Student: The target is a Crp/Fnr family transcriptional regulator from Alphaproteobacteria: MKVLRPKSKTLKDLLPSRIMDRLLAAGSKRKYSDGQIVQERGDNNQGLAIVTSGQVVAGNVGLDGSFLVSALLRPGETFGEYTLFAGLPRTHTVWSQGEAEITFIKATPFSKLLDEEPAIARALLTLTLLRNYEMLEFMDAQRRFSLRARIARLLLVTVDAETGRETIECRHEDLAFMLGVSRVAIGKALKRMKEEGVVGLHYGHIEIPNVRRLKKMIEAEDQFFPIS

The starting binder is a nanobody: DVQLVESGGGLVQPGGSLRLSCAASESILNVVRMAWYRQGPGEQRELVAVITSKDSTHYADSVKGRFTISRDNAKNMVYLLMSNLRPEDTAVYYCNRGFTGPWGQGTQVTVSS

The two are predicted to dock like this:
Amino acid sequence: MKVLRPKSKTLKDLLPSRIMDRLLAAGSKRKYSDGQIVQERGDNNQGLAIVTSGQVVAGNVGLDGSFLVSALLRPGETFGEYTLFAGLPRTHTVWSQGEAEITFIKATPFSKLLDEEPAIARALLTLTLLRNYEMLEFMDAQRRFSLRARIARLLLVTVDAETGRETIECRHEDLAFMLGVSRVAIGKALKRMKEEGVVGLHYGHIEIPNVRRLKKMIEAEDQFFPIS
Amino acid sequence: DVQLVESGGGLVQPGGSLRLSCAASESILNVVRMAWYRQGPGEQRELVAVITSKDSTHYADSVKGRFTISRDNAKNMVYLLMSNLRPEDTAVYYCNRGFTGPWGQGTQVTVSS
Repeated sequence: MKVLRPKSKTLKDLLPSRIMDRLLAAGSKRKYSDGQIVQERGDNNQGLAIVTSGQVVAGNVGLDGSFLVSALLRPGETFGEYTLFAGLPRTHTVWSQGEAEITFIKATPFSKLLDEEPAIARALLTLTLLRNYEMLEFMDAQRRFSLRARIARLLLVTVDAETGRETIECRHEDLAFMLGVSRVAIGKALKRMKEEGVVGLHYGHIEIPNVRRLKKMIEAEDQFFPIS
Repeated sequence: DVQLVESGGGLVQPGGSLRLSCAASESILNVVRMAWYRQGPGEQRELVAVITSKDSTHYADSVKGRFTISRDNAKNMVYLLMSNLRPEDTAVYYCNRGFTGPWGQGTQVTVSS
């Protein structure tokens, strides 16, 4: 059973190990226990943060106590680029999910490293553009695709196989949260997808009986999205 | 590792009240949320109440208006005041920080005449 989590590139994927080691050495490590706040939305402290172990959640806490999760950050992923490159406050509250370790690099050591290792800036630009591309596709999908197609696209993010059966660990509320729609809307869309035979619905997980069939459903809508 | 120890459970008649306490081994001041969960016989663990770092609260529909979550940051304590208890509130109640385990032993609440 696969957990619903998108794969993404990290600094380690884009930098030679020597440069990655220099970047980590320029920072200070801090450990966090489950639920501990790493930073608050609006904080003005400048610095790059790198997740070195565990994972953290970037989001916002509503006045009514609700949580809006914007991203899950895994080892090698970064945040705080806005504070360093754009002079903007931190965009999200960040907290640990489980135990996590973060390396923080303050603005002055970071700027010195950029001068000495320009590959760092190129890698961060690439990662920022990949995130921005995903955001643009998400926004476009909300406007162009049916909810059922958007659910299907999200389920397939973790699927490497081209055919066969897959099972995705997720709840209806997780889908509602990630897609920015009500749980009722998710329930109705999933019920229709089950009636169409493209998913199987179980407590705590969703079965994809035929990955190729689900991909073909998305391709039919994707006719409005081709690059030409 | 943060340890959470629940207490204050017991046997109570319908309509009665209980105050659950949760002692944390580390500061709760800078924790995004503290929560109470419960698990009834043969049921899955369900979220009951949440208090955020900003003292905003959220409750399950089944307990809204009857339960109150609060915290004392100086004592590293979280409380659940349960009023107008019903037989369906019978469960083991667990305190939790963040979103993951591990889970402690919990404290049993039994509502029965």

How does it sit?

Tutor: All structures and outcomes here come from computation rather than measurement. Numbering is sequential along each chain, and residues are the binder's unless assigned to the target.

In CDR1, Asn30 and Val32 pair backbones with target Ile37 and Gly35. Val32 and CDR3's Phe99 rest against target Phe67 and Trp95, two aromatic strand residues. CDR3 also hydrogen-bonds to the target loop holding Ser33 and Asp34, while CDR2 meets target Val61, Leu63 and Gly65.

Student: What about V31T with S56I? Val31 touches target Gly35, and Ser56 hydrogen-bonds to target Leu63's backbone.

Tutor: Predicted affinity falls sharply, and no reliable pose emerges. Isoleucine cannot make serine's hydrogen bond, but either edit could be responsible.

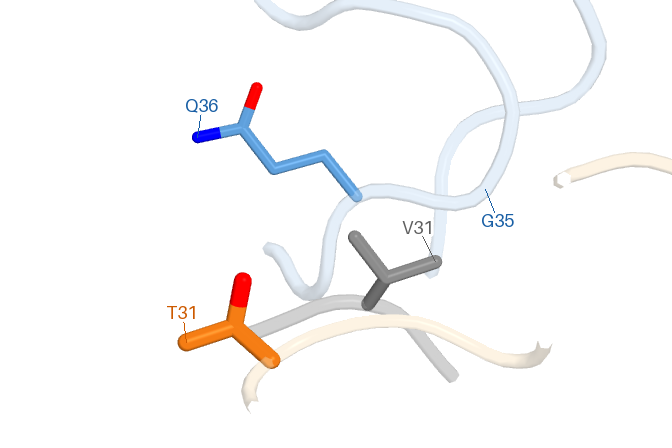
V31T overlaid on the earlier pose near target Gly35 and Gln36, with the old side chain gray, the new orange and target residues blue. Here and below, any dashes link polar atoms that lie close in one sampled model; only those that persist from model to model count as bonds in the text.

Student: And V32I with R33F? Val32 touches target Gly35, Phe67 and Trp95, and Arg33 also meets that Phe67.

Tutor: It ranks about the same, so the start stays. Ile32 additionally reaches target Ile37 and Val61, and Phe33 touches target Met1 and Phe67. Losses elsewhere, including Glu26's hydrogen bond to target Ser33, may offset this.

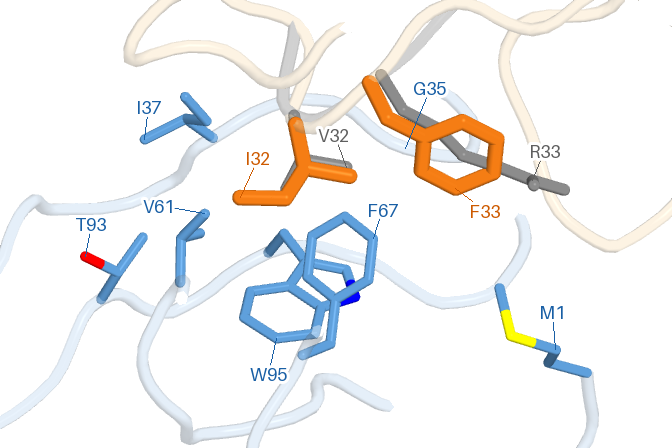
V32I and R33F beside target Met1, Ile37, Val61, Phe67 and Trp95.

Student: K54Y with G98Y? Lys54 grazes target Glu40, and Gly98 grazes target Asp34 and Gly35.

Tutor: The variant underperforms badly in silico and cannot be placed confidently. Tyrosine may crowd the target loop at binder position 98, though neither edit is isolated.

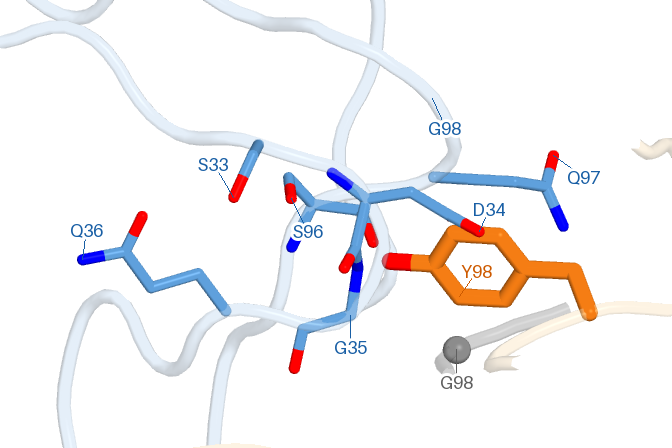
G98Y overlaid on the earlier pose near target Asp34 and Gly35.

Student: V31P with F99G? Val31 meets target Gly35, while Phe99 covers target Phe67 and Trp95.

Tutor: This is computed to be strongly unfavorable, with no dependable pose. Proline restricts the backbone and glycine loosens it while removing a ring, so both loops may suffer.

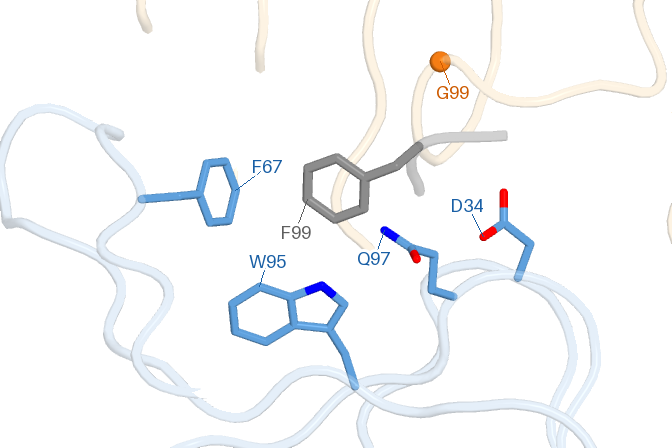
F99G overlaid on the earlier pose near target Phe67 and Trp95.

Student: N30A with S53D? Asn30 pairs backbones with target Ile37, and Ser53 brushes target Ile37 and Glu40.

Tutor: It ranks far worse, and its placement is uncertain. Alanine can still make backbone bonds, so repulsion between Asp53 and target Glu40 seems the likelier cause.

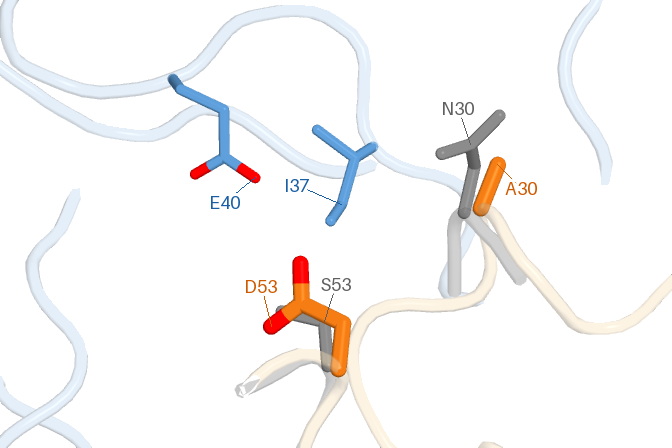
N30A and S53D overlaid on the earlier pose near target Ile37 and Glu40.

Student: V50A with F99L? Val50 grazes target Phe67, and Phe99 touches both target aromatics while its backbone bonds to target Asp34.

Tutor: The pair is predicted to be harmless but is not kept. Ala50 has no lasting contact, and Leu99 loses the backbone bond. Leucine still touches both aromatics, suggesting a ring is unnecessary.

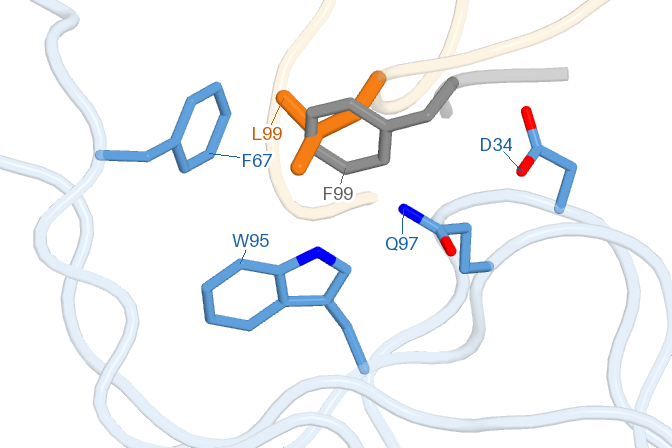
F99L beside target Asp34, Phe67 and Trp95.

Student: G98L with F99I? Gly98 skims target Asp34 and Gly35, next to Phe99 on the target aromatics.

Tutor: Predicted affinity falls steeply, without a trustworthy pose. Bulk at 98 is again suspect, although isoleucine's branching near the backbone could also strain CDR3.

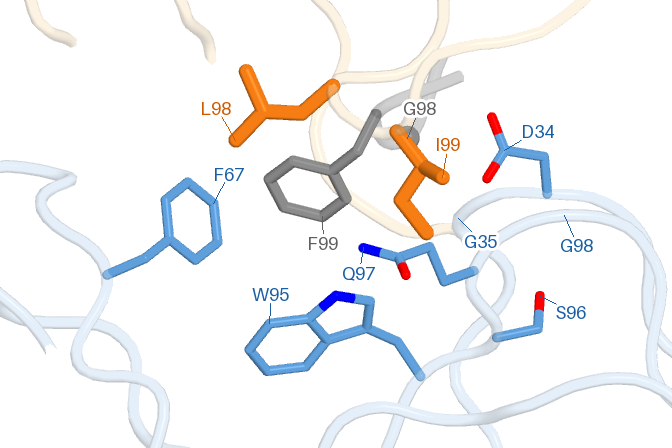
G98L and F99I overlaid on the earlier pose near target Asp34, Phe67 and Trp95.

Student: V32N with R97N? Val32 lies on the target aromatics, and Arg97 hydrogen-bonds to target Ser33 and Asp34.

Tutor: They are predicted to be very harmful, leaving no convincing pose. Polar asparagine probably suits the hydrophobic patch poorly, and at 97 it lacks arginine's reach.

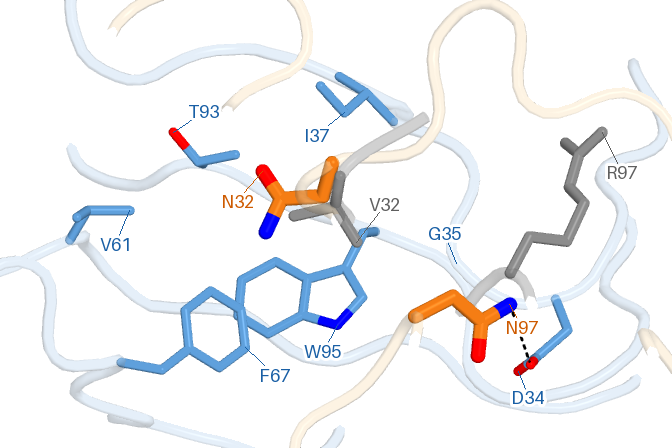
V32N and R97N with target Asp34, Gly35, Phe67 and Trp95.

Student: V32I with G98S? Val32 sits on that same patch, and Gly98 hardly meets target Asp34 and Gly35.

Tutor: This outperforms the start in silico and becomes the running best. Ile32 adds target Ile37 and Val61, Ser98 hydrogen-bonds to target Asp34 as Thr100 lets go, and Arg33 bonds to target Gly65's backbone. Since V32I brings no gain alongside R33F, the small polar serine may matter.

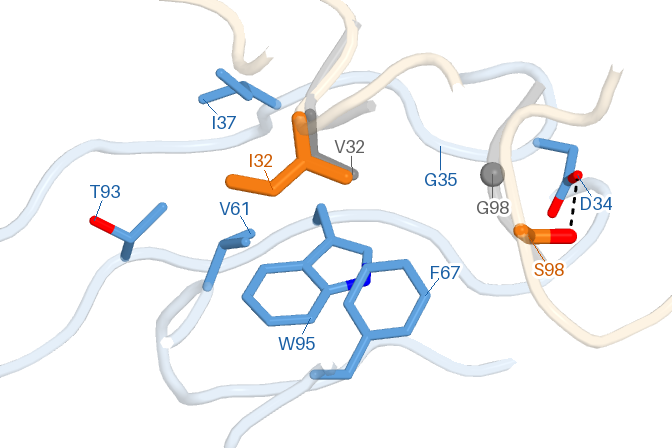
V32I and G98S beside target Asp34, Ile37, Val61 and Phe67.

Student: From there, N30A with T100K? Asn30 pairs with target Ile37, and Thr100 now grazes target Gln97.

Tutor: Predicted affinity is about unchanged, so neither is kept. Ala30 retains the backbone bond, supporting the suspicion about S53D. Lys100 lies against target Gln97, but repulsion from target Arg171 may cancel any benefit.

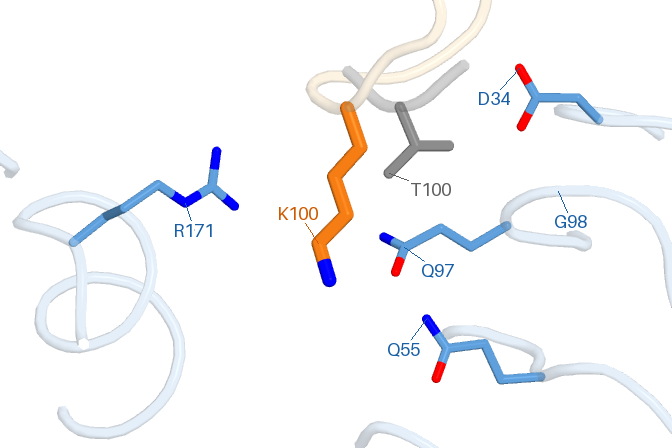
T100K near target Gln97 and Arg171.

Student: R97N with G101S? Arg97 bonds to target Ser33 and Asp34, while Gly101 has no stable contact.

Tutor: That ranks worse. Asn97 keeps the bond to target Asp34's backbone, and Ser101 and Thr100 also bond to that aspartate. Losing arginine's reach to target Ser33 may outweigh these additions.

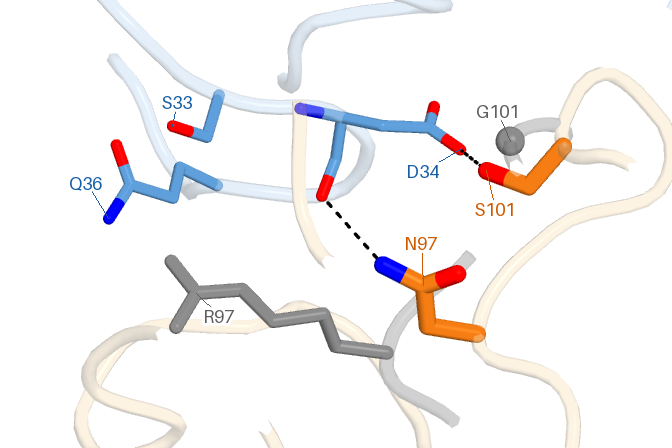
R97N and G101S beside target Ser33 and Asp34.

Student: V31W with F99A? Val31 rests on target Gly35, and Phe99 on target Phe67.

Tutor: The variant underperforms in silico. Trp31 only brushes target Gly35 and Ile37, and Ala99 makes no consistent contact, so poorer packing at either site could explain it.

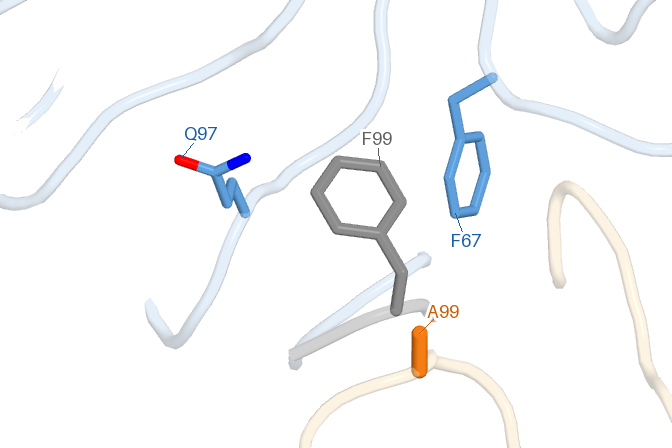
F99A near target Phe67 and Gln97.

Student: F99Q with T100K? Phe99 touches target Phe67, and Thr100 skims target Gln97.

Tutor: Predicted affinity rises, and both edits join the running best. Gln99 only grazes target Phe67, but Lys100 and Ser98 settle against target Gln97, and Arg97 against target Asp34. T100K gives no gain with N30A, so Gln99 may help CDR3 sit better.

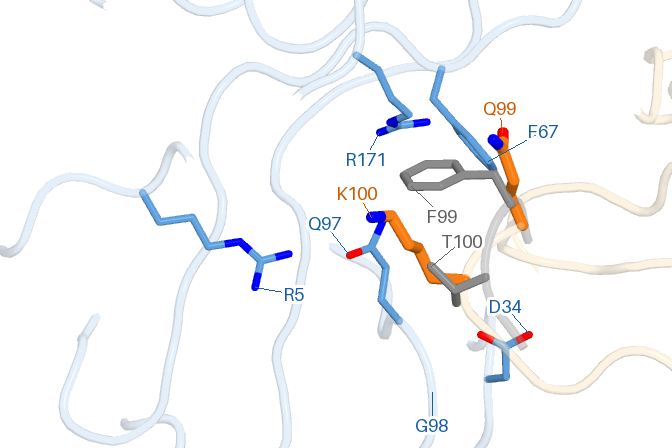
F99Q and T100K near target Asp34, Phe67, Gln97 and Arg171.

Student: R33Y with K100Q? Arg33 bonds to target Gly65's backbone and touches target Phe67, while Lys100 meets target Gln97.

Tutor: This is computed to be highly unfavorable. Tyr33 and Gln100 keep the packing, but the hydrogen bond disappears, the pose shifts, and His58 leaves target Leu63. Arg33 may anchor this side.

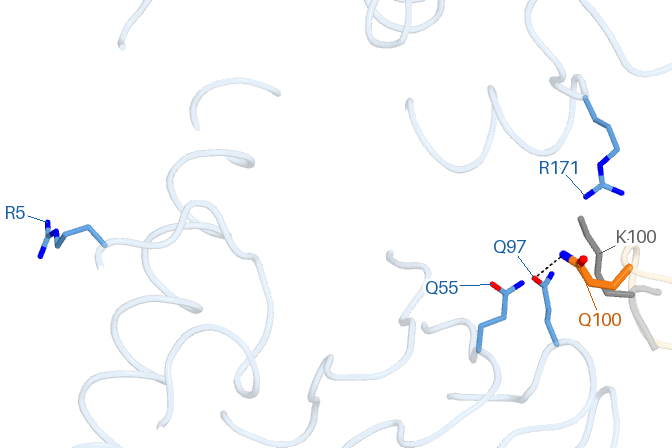
K100Q near target Gln97 and Arg171.

Student: V31I with I32V? Both old residues touch target Gly35, and Ile32 spans target Ile37, Val61, Phe67 and Trp95.

Tutor: It ranks much worse. Ile31 adds target Gln36, but Val32 stops packing against target Gly35 and Val61, and Ser98 loses its backbone bond to target Asp34. The extra carbon seems more useful at 32.

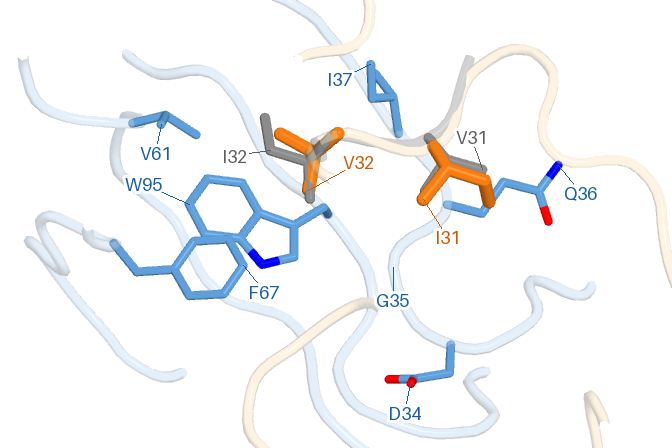
V31I and I32V beside target Gly35, Gln36, Ile37 and Val61.

Student: S98R with K100G? Ser98 bonds to target Asp34 through backbone and side chain, and both residues touch target Gln97.

Tutor: Predicted affinity falls a long way. Arg98 forms a salt bridge with target Asp34, while Gly100 loses steady contact. Charge pairing apparently cannot replace the lost bonds and packing.

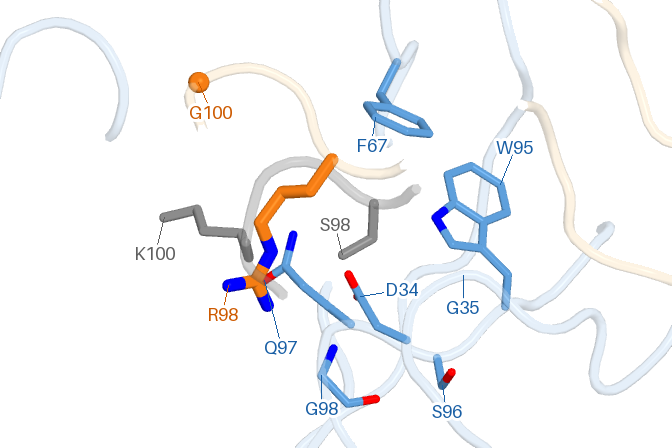
S98R and K100G near target Asp34 and Gln97.

Student: V50Y with Q99Y? Val50 rests on target Gly65, and Gln99 brushes target Phe67.

Tutor: The pair underperforms heavily in silico. Tyr50 adds target Val61 and a bond to target Gly62's backbone, and Tyr99 lies on target Phe67 and Gln97. However, the pose shifts, costing His58 its packing on target Asp64 and Gly65, and Ser98 its backbone bond. The rings may displace the binder.

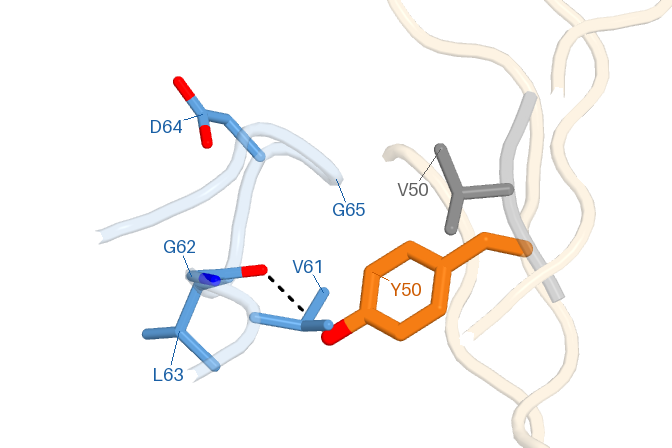
V50Y beside target Val61, Gly62 and Gly65.

Student: Which design is best overall?

Tutor: The one carrying V32I, G98S, F99Q and T100K ranks far better than the start, with a moderately confident predicted interface: DVQLVESGGGLVQPGGSLRLSCAASESILNVIRMAWYRQGPGEQRELVAVITSKDSTHYADSVKGRFTISRDNAKNMVYLLMSNLRPEDTAVYYCNRSQKGPWGQGTQVTVSS

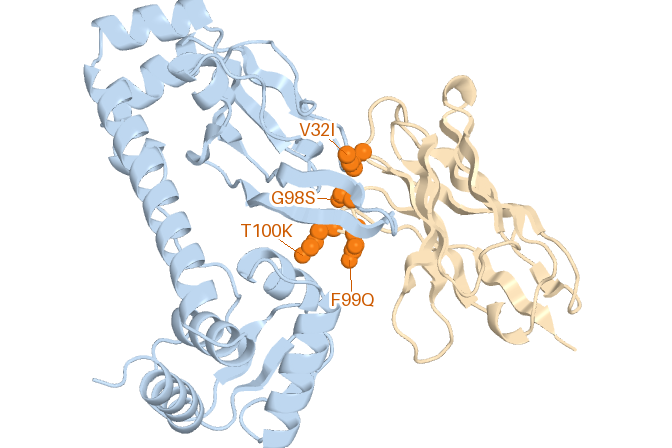
The final complex, with the target pale blue, the binder pale orange and the side chains changed from the start as orange spheres.

Student: What does this target want from a binder?

Tutor: The predictions favor backbone pairing through binder positions 30 and 32, compact Val31, and Ile32 across target Ile37, Val61, Phe67 and Trp95. They favor long Arg97 and small, polar Ser98 at target Asp34, and Gln99 together with Lys100, which lies on target Gln97. Arg33 and His58 appear to hold the target's Leu63 to Gly65 stretch.

Because edits come in pairs, individual blame is tentative. Still, the predictions disfavor bulk at binder position 98, a polar residue at 32, an acid near target Glu40, and large rings that add contacts while shifting the pose.